The starting design was a helical minibinder of 94 residues, directed against a protein from the leotiomyceta fungi that contains a peptidase S9 prolyl oligopeptidase catalytic domain.

Target sequence: MLSNNIYVSILCLATGTAAAALDAYNVDPNYVSVSGLSSGGFMAAQLAIAHSDTFSTGFGVFAGGPFDCARAQTYTTCMNNMKPSITAPTANMKSWSGNKIADVSNLKDRKVYMQVGSVDTTVGPSVMEQLRQQLSKFVNESNTAYITTQGAAHTFPTDFDGSGNSPCSMALSPYVSNCGYDGAGAVLKWIYGSLNARNPGPSTGQFISFEQQSSYGAAGMDTTGYLYVPTSCVDGSTVCKLHVALHGCLQSHDKVGTKFIDNTGYNKWADTNNIIILFPQAVTDNSLHTIWGGMLLPNTNACWDWVGWYGQDADQKGGVQIAAIVNQVKQIISGYQSKK

Starting binder sequence: DDEKEFLDHVKYEGGLEGKSDEEVKEIINDFLDKYGKTFDEFLDFYLNDDDVDDQDGLFALLYKFMKKQPNPPSIEDMQKTIDEIKKKYGIYTV

Structure prediction before any mutation:
Amino acid sequence: MLSNNIYVSILCLATGTAAAALDAYNVDPNYVSVSGLSSGGFMAAQLAIAHSDTFSTGFGVFAGGPFDCARAQTYTTCMNNMKPSITAPTANMKSWSGNKIADVSNLKDRKVYMQVGSVDTTVGPSVMEQLRQQLSKFVNESNTAYITTQGAAHTFPTDFDGSGNSPCSMALSPYVSNCGYDGAGAVLKWIYGSLNARNPGPSTGQFISFEQQSSYGAAGMDTTGYLYVPTSCVDGSTVCKLHVALHGCLQSHDKVGTKFIDNTGYNKWADTNNIIILFPQAVTDNSLHTIWGGMLLPNTNACWDWVGWYGQDADQKGGVQIAAIVNQVKQIISGYQSKK
Amino acid sequence: DDEKEFLDHVKYEGGLEGKSDEEVKEIINDFLDKYGKTFDEFLDFYLNDDDVDDQDGLFALLYKFMKKQPNPPSIEDMQKTIDEIKKKYGIYTV
């Protein structure tokens, strides 16, 4: 009996949306950097401190706070424009150096960028000042930029309008705003120095989705991450740079789609400067987890782990989200072709 | 039916999935009552207004709704109210 019913193949054809395996690119390992907003700012500092040998070019923190802030004091002390203590966090950096985190002496000449809105009441200038003071014990001041954006709230600042953006003076989804200040340009120029002028027009690079699975994923991370590859970086003929850009709470793809990717302006600088942008993705996690200090808290807002949701070592080399992001970086840079 | 769809949207896009429908309505009404507005007016805005984005969270929707009202509150006043509500209900957005 021969059946010619092929309706099953139509369903398979319609569902071909699986993300690709993460690829390798011609990226110089000496030109790897990270920045992020809010929980992504806290995570950017955690990555860059724990793996200072990987993020060797520099890092940026938008609307964040001290490394290890929420371990020995409540996470709410690290928010709401409060003044968290840096005593225990700084002591931990020193005691973990060369073991649980990379050698803190690697930070001495590291490029560090910090930005906060003057009217940010979610995290706030008082919290960010404590990061600045913490880092001053490890980083030469001449390598630190500290920017307060007047009139800006808790938001990623740009100097152009984006679809769905919030007002600069309010902390609203998608937490990206035209504040008359190009945050992406500022952080990249601080880290890399002289750059070509950004692409003022439509993006010319490729958006690539990839699987955040196996060693490229962890608890609290989505199944899909994203990569922006400028045209010059596609075929390996040009040695490129890598920047990791970390969204904040409520800015994951499952919350706002691609608005953090499309509206922050990193891609405009990528297009003209041979910089690949990696956009790792956190995801909504409604399960209760024990954070540092013993409180039960869900990660409902798809935040990066700045409070110990996914392990006591969440801000160390062994932290599962840190390890996953570093593994993504290592895969991307494994295609490096040093010119002779 | 429309109310349930709206509350499900607000929970998902606003990061409020851990809260009951009743608590989400409490949050909404704490804001609206301060400005003399009703839940039904806000629901009607959500269902019918062209400024509503499918990915707008609760406070973005409240902001857009209030901006359309006669004599809207200042941005500074609305942000203060949002901060008080976030603190009262344990809503973090870091």

No experiment stands behind what follows: structures and binding outcomes alike were computed.

The binder's C-terminal tail, Y92 through V94, reached into the target, with V94 nestled among target F42, M79, V123 and W306. On one side, binder Y12, E17, D53 and Q55 met the target's short helix spanning D254 to K259. On another, binder Y63, I75 and Q79 lay along target P167 to L172, and binder D83 hydrogen-bonded to target T121. Each variant was built on the running best, initially this design, and compared with it.

Predicted binding after D53V was far weaker. The binder's aspartate, in a loop, had formed a salt bridge with target K259, whereas the variant could not be placed reliably on the target. Valine has no charge to offer a lysine, and its branched side chain may also have suited the loop poorly. D53 was retained.

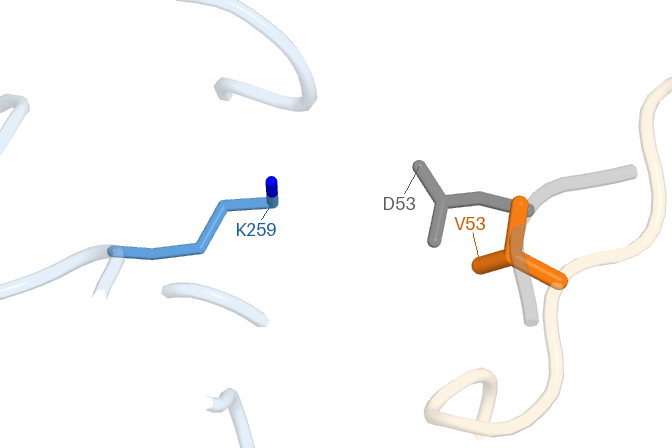
Binder substitution D53V beside target K259, with the old side chain in gray, the new one in orange and target residues in blue. Here and below, any dashes link polar atoms that lie close in one sampled model; the description keeps to bonds found in a majority of the models.

The pair Y12L and F59Y was computed to be highly unfavorable for binding. Binder Y12, in the first helix, had rested against target D254 and hydrogen-bonded to its backbone, while binder F59, in the fourth helix, had only grazed target L172. No dependable bound arrangement emerged, and this variant alone could not show which substitution was responsible. Both were discarded.

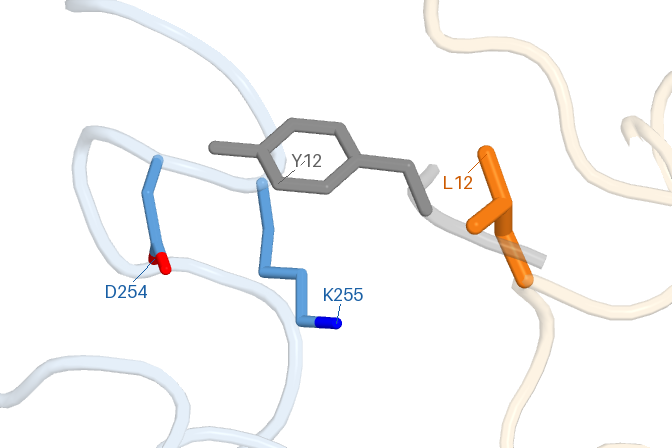
Binder substitution Y12L with target D254 and K255.

Versus the running best, the V94L variant was predicted to bind about equally well. Leucine touched the same target side chains as valine (F42, M79, V123 and W306) and kept the backbone hydrogen bonds to S38 and C249, though not the one to S39. This greasy pocket apparently had room for another carbon without rewarding it, and valine stayed.

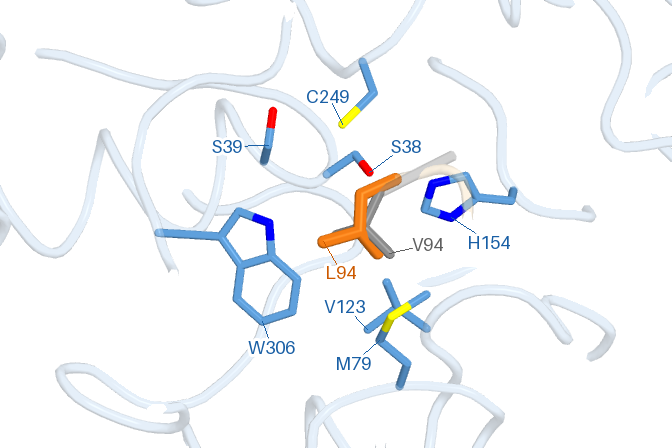
Binder substitution V94L among target S38, S39, M79, V123, C249 and W306.

Introducing G18Y and V94Y together left the predicted affinity essentially unchanged. Binder position 18, in a loop, made no lasting contact as either glycine or tyrosine. Y94 gave up valine's backbone hydrogen bonds and its contacts with target F42 and V123, lying instead against Y75, M79, C303, W306 and W309. The salt bridge from binder E17 to target K255 also disappeared. New aromatic contacts may have offset these losses, but the pair was not adopted.

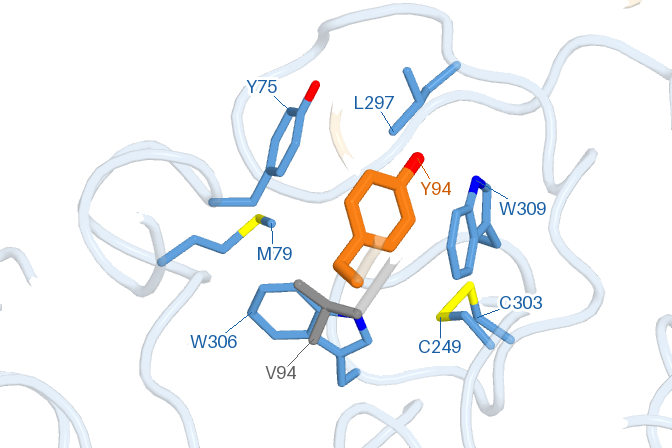
Binder substitution V94Y among target Y75, M79, C303, W306 and W309.

Following F59Y alone, predicted binding was greatly reduced, and the complex had no well-defined geometry. Phenylalanine's marginal contact with target L172 hardly explains this; perhaps the added hydroxyl disturbed a tightly packed, nonpolar part of the binder. F59Y was thus sufficient to account for the earlier double variant's result, leaving the effect of Y12L unknown. F59 was kept.

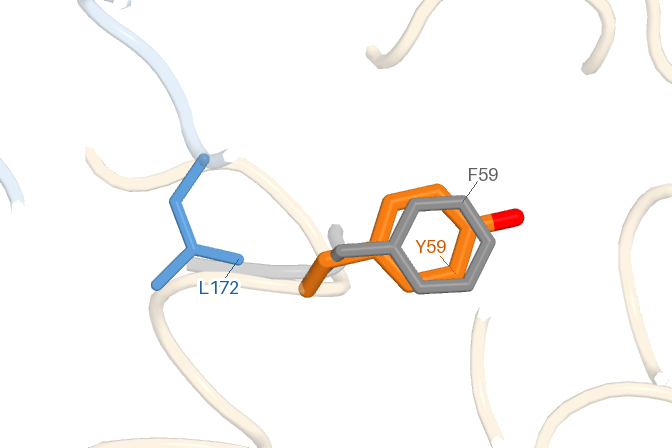
Binder substitution F59Y near target L172.

Binding after I82L was predicted to be much weaker. Binder I82, in the fifth helix, had merely brushed target M170 and L172, yet with leucine no convincing complex formed in the model. The contacts do not explain the loss. Since the two residues are isomers, side-chain shape may have mattered to the binder's own packing. Isoleucine remained.

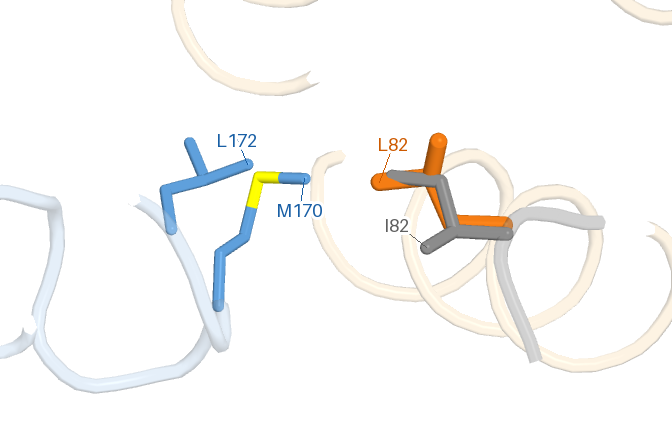
Binder substitution I82L near target M170 and L172.

I75E was computed to be highly favorable for binding. Isoleucine, also in the fifth helix, had leaned against target S169 and M170. Glutamate preserved the M170 contact, reached P167 and hydrogen-bonded to S169. It probably suited this mixed surface because its methylene groups can cover nonpolar atoms while its carboxylate accepts a bond from serine. This variant became the running best.

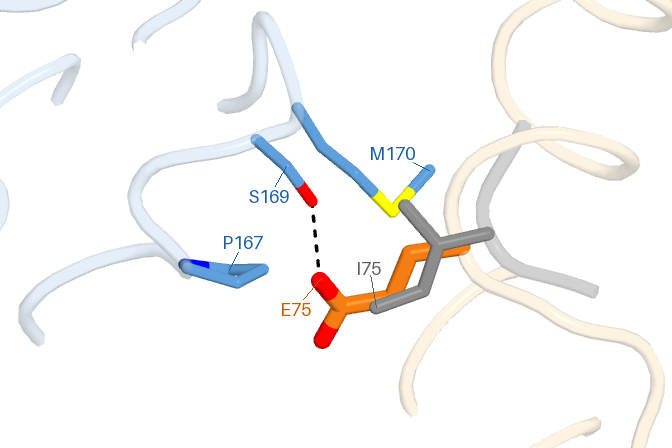
Binder substitution I75E with target P167, S169 and M170.

Versus the running best, the variant combining G18L and Q55H was predicted to be the stronger binder. Where binder G18 had made no persistent contact, leucine settled against target P298 and T300. In another binder loop, H55 kept glutamine's contact with target V256, exchanged its hydrogen bond to K259 for one to the K255 backbone, and lay against K255 as well. Binder Y12 also gained contact with target D254. Either substitution could have supplied the improvement, and both were carried forward.

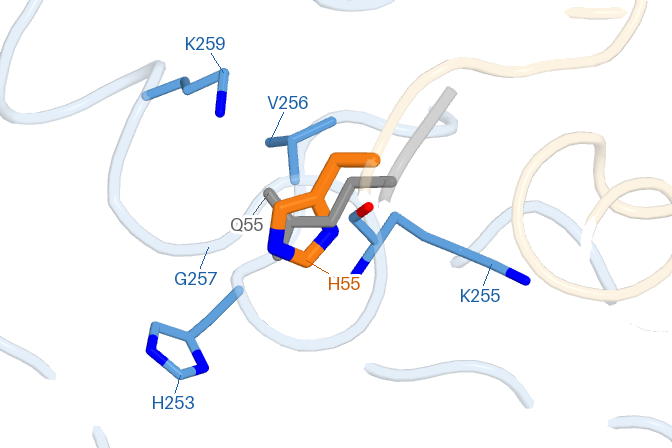
Binder substitution Q55H with target K255, V256 and K259.

Introducing E13D and E17W decreased the predicted affinity. Binder E13, in the first helix, had lightly touched target L250 and K255, and the shorter aspartate skimmed only L250. In the following loop, W17 retained glutamate's contact with target N286 but lost its salt bridge to K255. Binder G15 switched its backbone hydrogen bond from target T300 to N301, while binder L18 lost touch with T300 and binder Y92 with target T76. The bulky indole may have displaced the loop, although the two substitutions were not separated. Neither was kept.

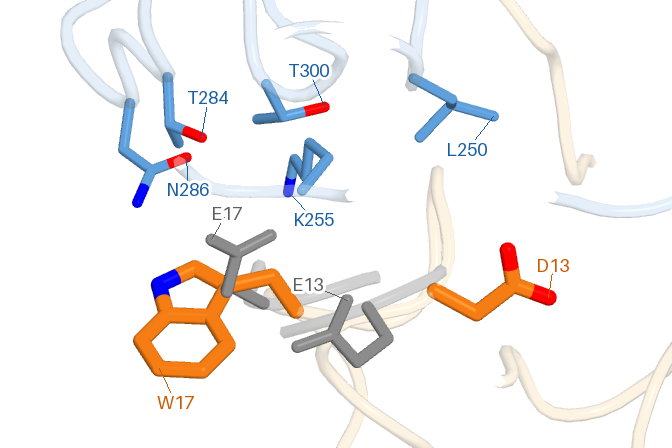
Binder substitutions E17W and E13D with target L250, K255, N286 and T300.

Following Y12E, predicted binding was practically unaltered. The binder's tyrosine had both lain against target D254 and hydrogen-bonded to it. Glutamate lost those interactions and kept only the main-chain hydrogen bond to target K255, suggesting that the ring contributed less than its contacts implied. With nothing gained, Y12 stayed.

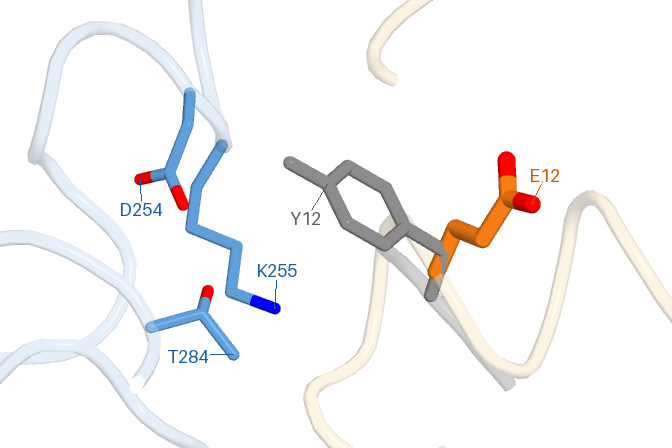
Binder substitution Y12E with target D254 and K255.

Predicted binding after Y63P and V94I was far weaker, with no trustworthy placement of the binder. Y63 had covered target P167, M170 and L172 from the binder's fourth helix, and V94 had occupied the tail's pocket. Proline removes the aromatic ring and lacks the amide hydrogen that a helix uses, so it is the likelier cause, especially as position 94 had tolerated leucine. Neither substitution was tested alone, however, and both were dropped.

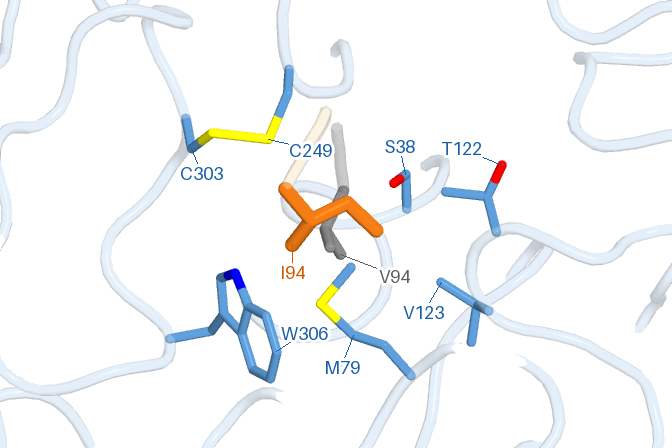
Binder substitution V94I among target S38, M79, V123 and W306.

Q79F was computed to be unfavorable for binding. The binder's glutamine, in the fifth helix, had touched target M170 and hydrogen-bonded to the backbone of A171. Phenylalanine contacted M170 and T121 but could not supply that bond. Elsewhere, binder H55 gained contact with target G257, while binder G15, E75 and Y92 lost interactions with target T300, P167 and T76, respectively. Extra nonpolar surface seemingly did not repay the lost hydrogen bond and these shifts, so Q79 was retained.

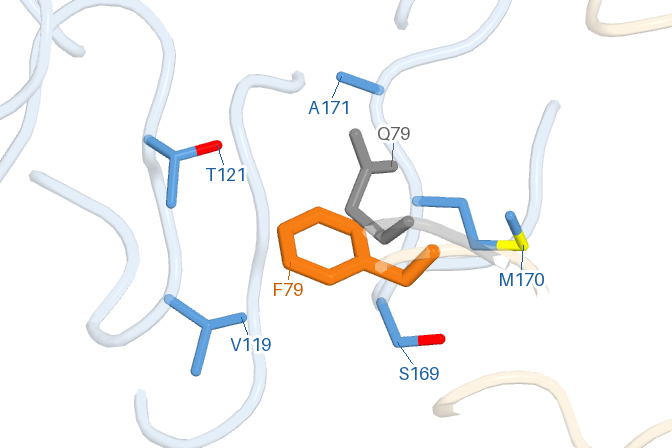
Binder substitution Q79F with target T121, M170 and A171.

Versus the running best, the H55Q variant was predicted to be about as good a binder. The restored glutamine kept the contact with target V256 and bonded to K259 again, giving up histidine's interactions with K255. Because this reversion isolated position 55, it suggested that G18L had provided most of the earlier gain, probably by covering target P298 and T300. H55 stayed in place.

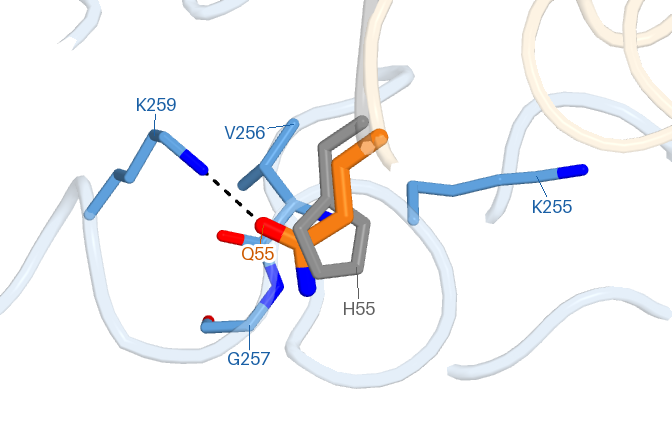
Binder substitution H55Q with target K255, V256 and K259.

Introducing E13K increased the predicted affinity. Glutamate had made only glancing contact with target L250 and K255. Lysine lay along K255 and hydrogen-bonded to the backbones of D254 and K255, although binder H55 lost its own contact with K255. Placing one lysine beside another might seem unpromising, but backbone carbonyls accept hydrogen bonds from an ammonium group, which a carboxylate cannot donate. That probably explained the gain, and the variant became the running best.

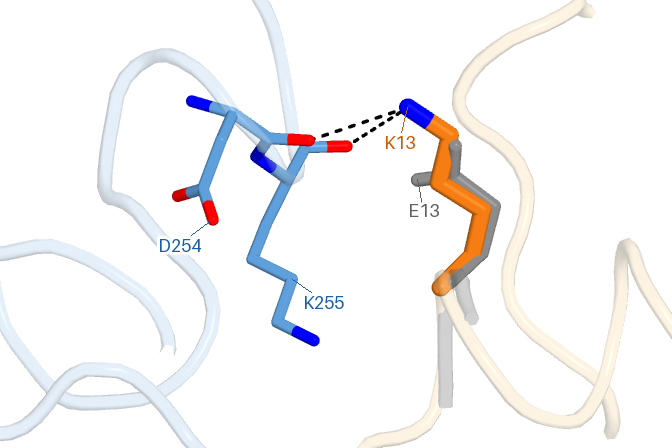
Binder substitution E13K with target D254 and K255.

Following E17L, predicted binding was much the same. Leucine gave up glutamate's salt bridge with target K255 and its contact with N286, resting on T300 instead. Binder G15 lost its hydrogen bond to T300, while binder Y12 and H55 gained contacts with target K255 and G257, respectively. The salt bridge therefore appeared replaceable, and its loss alone was unlikely to explain the result with E13D and E17W. E17 was kept.

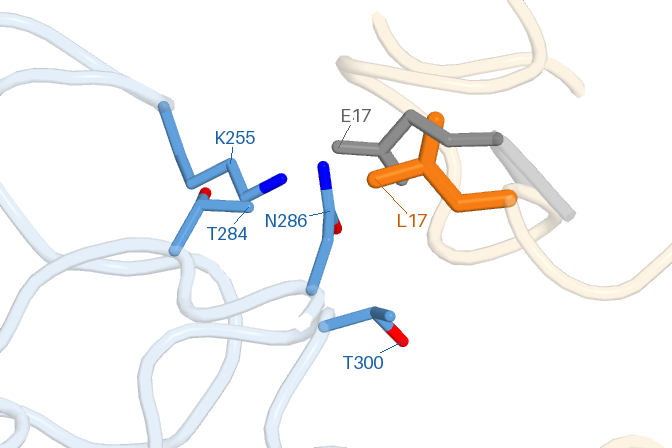
Binder substitution E17L with target K255, N286 and T300.

The best design overall carried E13K, G18L, Q55H and I75E. It was predicted to bind far better than the starting design, and its interface was modelled with confidence.

Final binder sequence: DDEKEFLDHVKYKGGLELKSDEEVKEIINDFLDKYGKTFDEFLDFYLNDDDVDDHDGLFALLYKFMKKQPNPPSEEDMQKTIDEIKKKYGIYTV

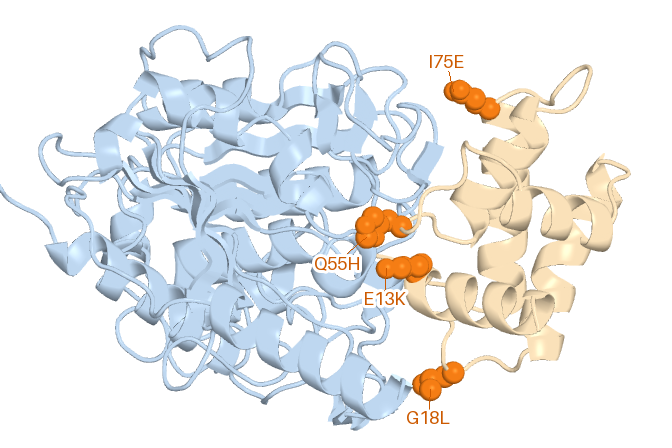
The final complex, with the target in pale blue, the binder in pale orange and the side chains that differ from the start as orange spheres.

For this target, the predictions favor a binder that pairs nonpolar contact with well-placed polar groups. Along target P167 to L172, they favor glutamate at binder position 75 to bond with S169, glutamine at 79 to bond with the A171 backbone, and probably tyrosine at 63 as nonpolar cover. At the target's D254 to K259 helix, they favor lysine at binder position 13 for the backbone carbonyls and aspartate at 53 opposite K259. Leucine at binder position 18 appears to suit target P298 and T300, and the pocket lined by target F42, M79, V123 and W306 accepts valine or leucine at binder position 94. Binder positions 12, 17 and 55 allow some latitude. The predictions argue against valine at 53, phenylalanine at 79, the combination of D13 and W17, and probably proline in the fourth helix. They also disfavor even conservative substitutions at binder F59 and I82, which scarcely meet the target but may hold the binder in shape.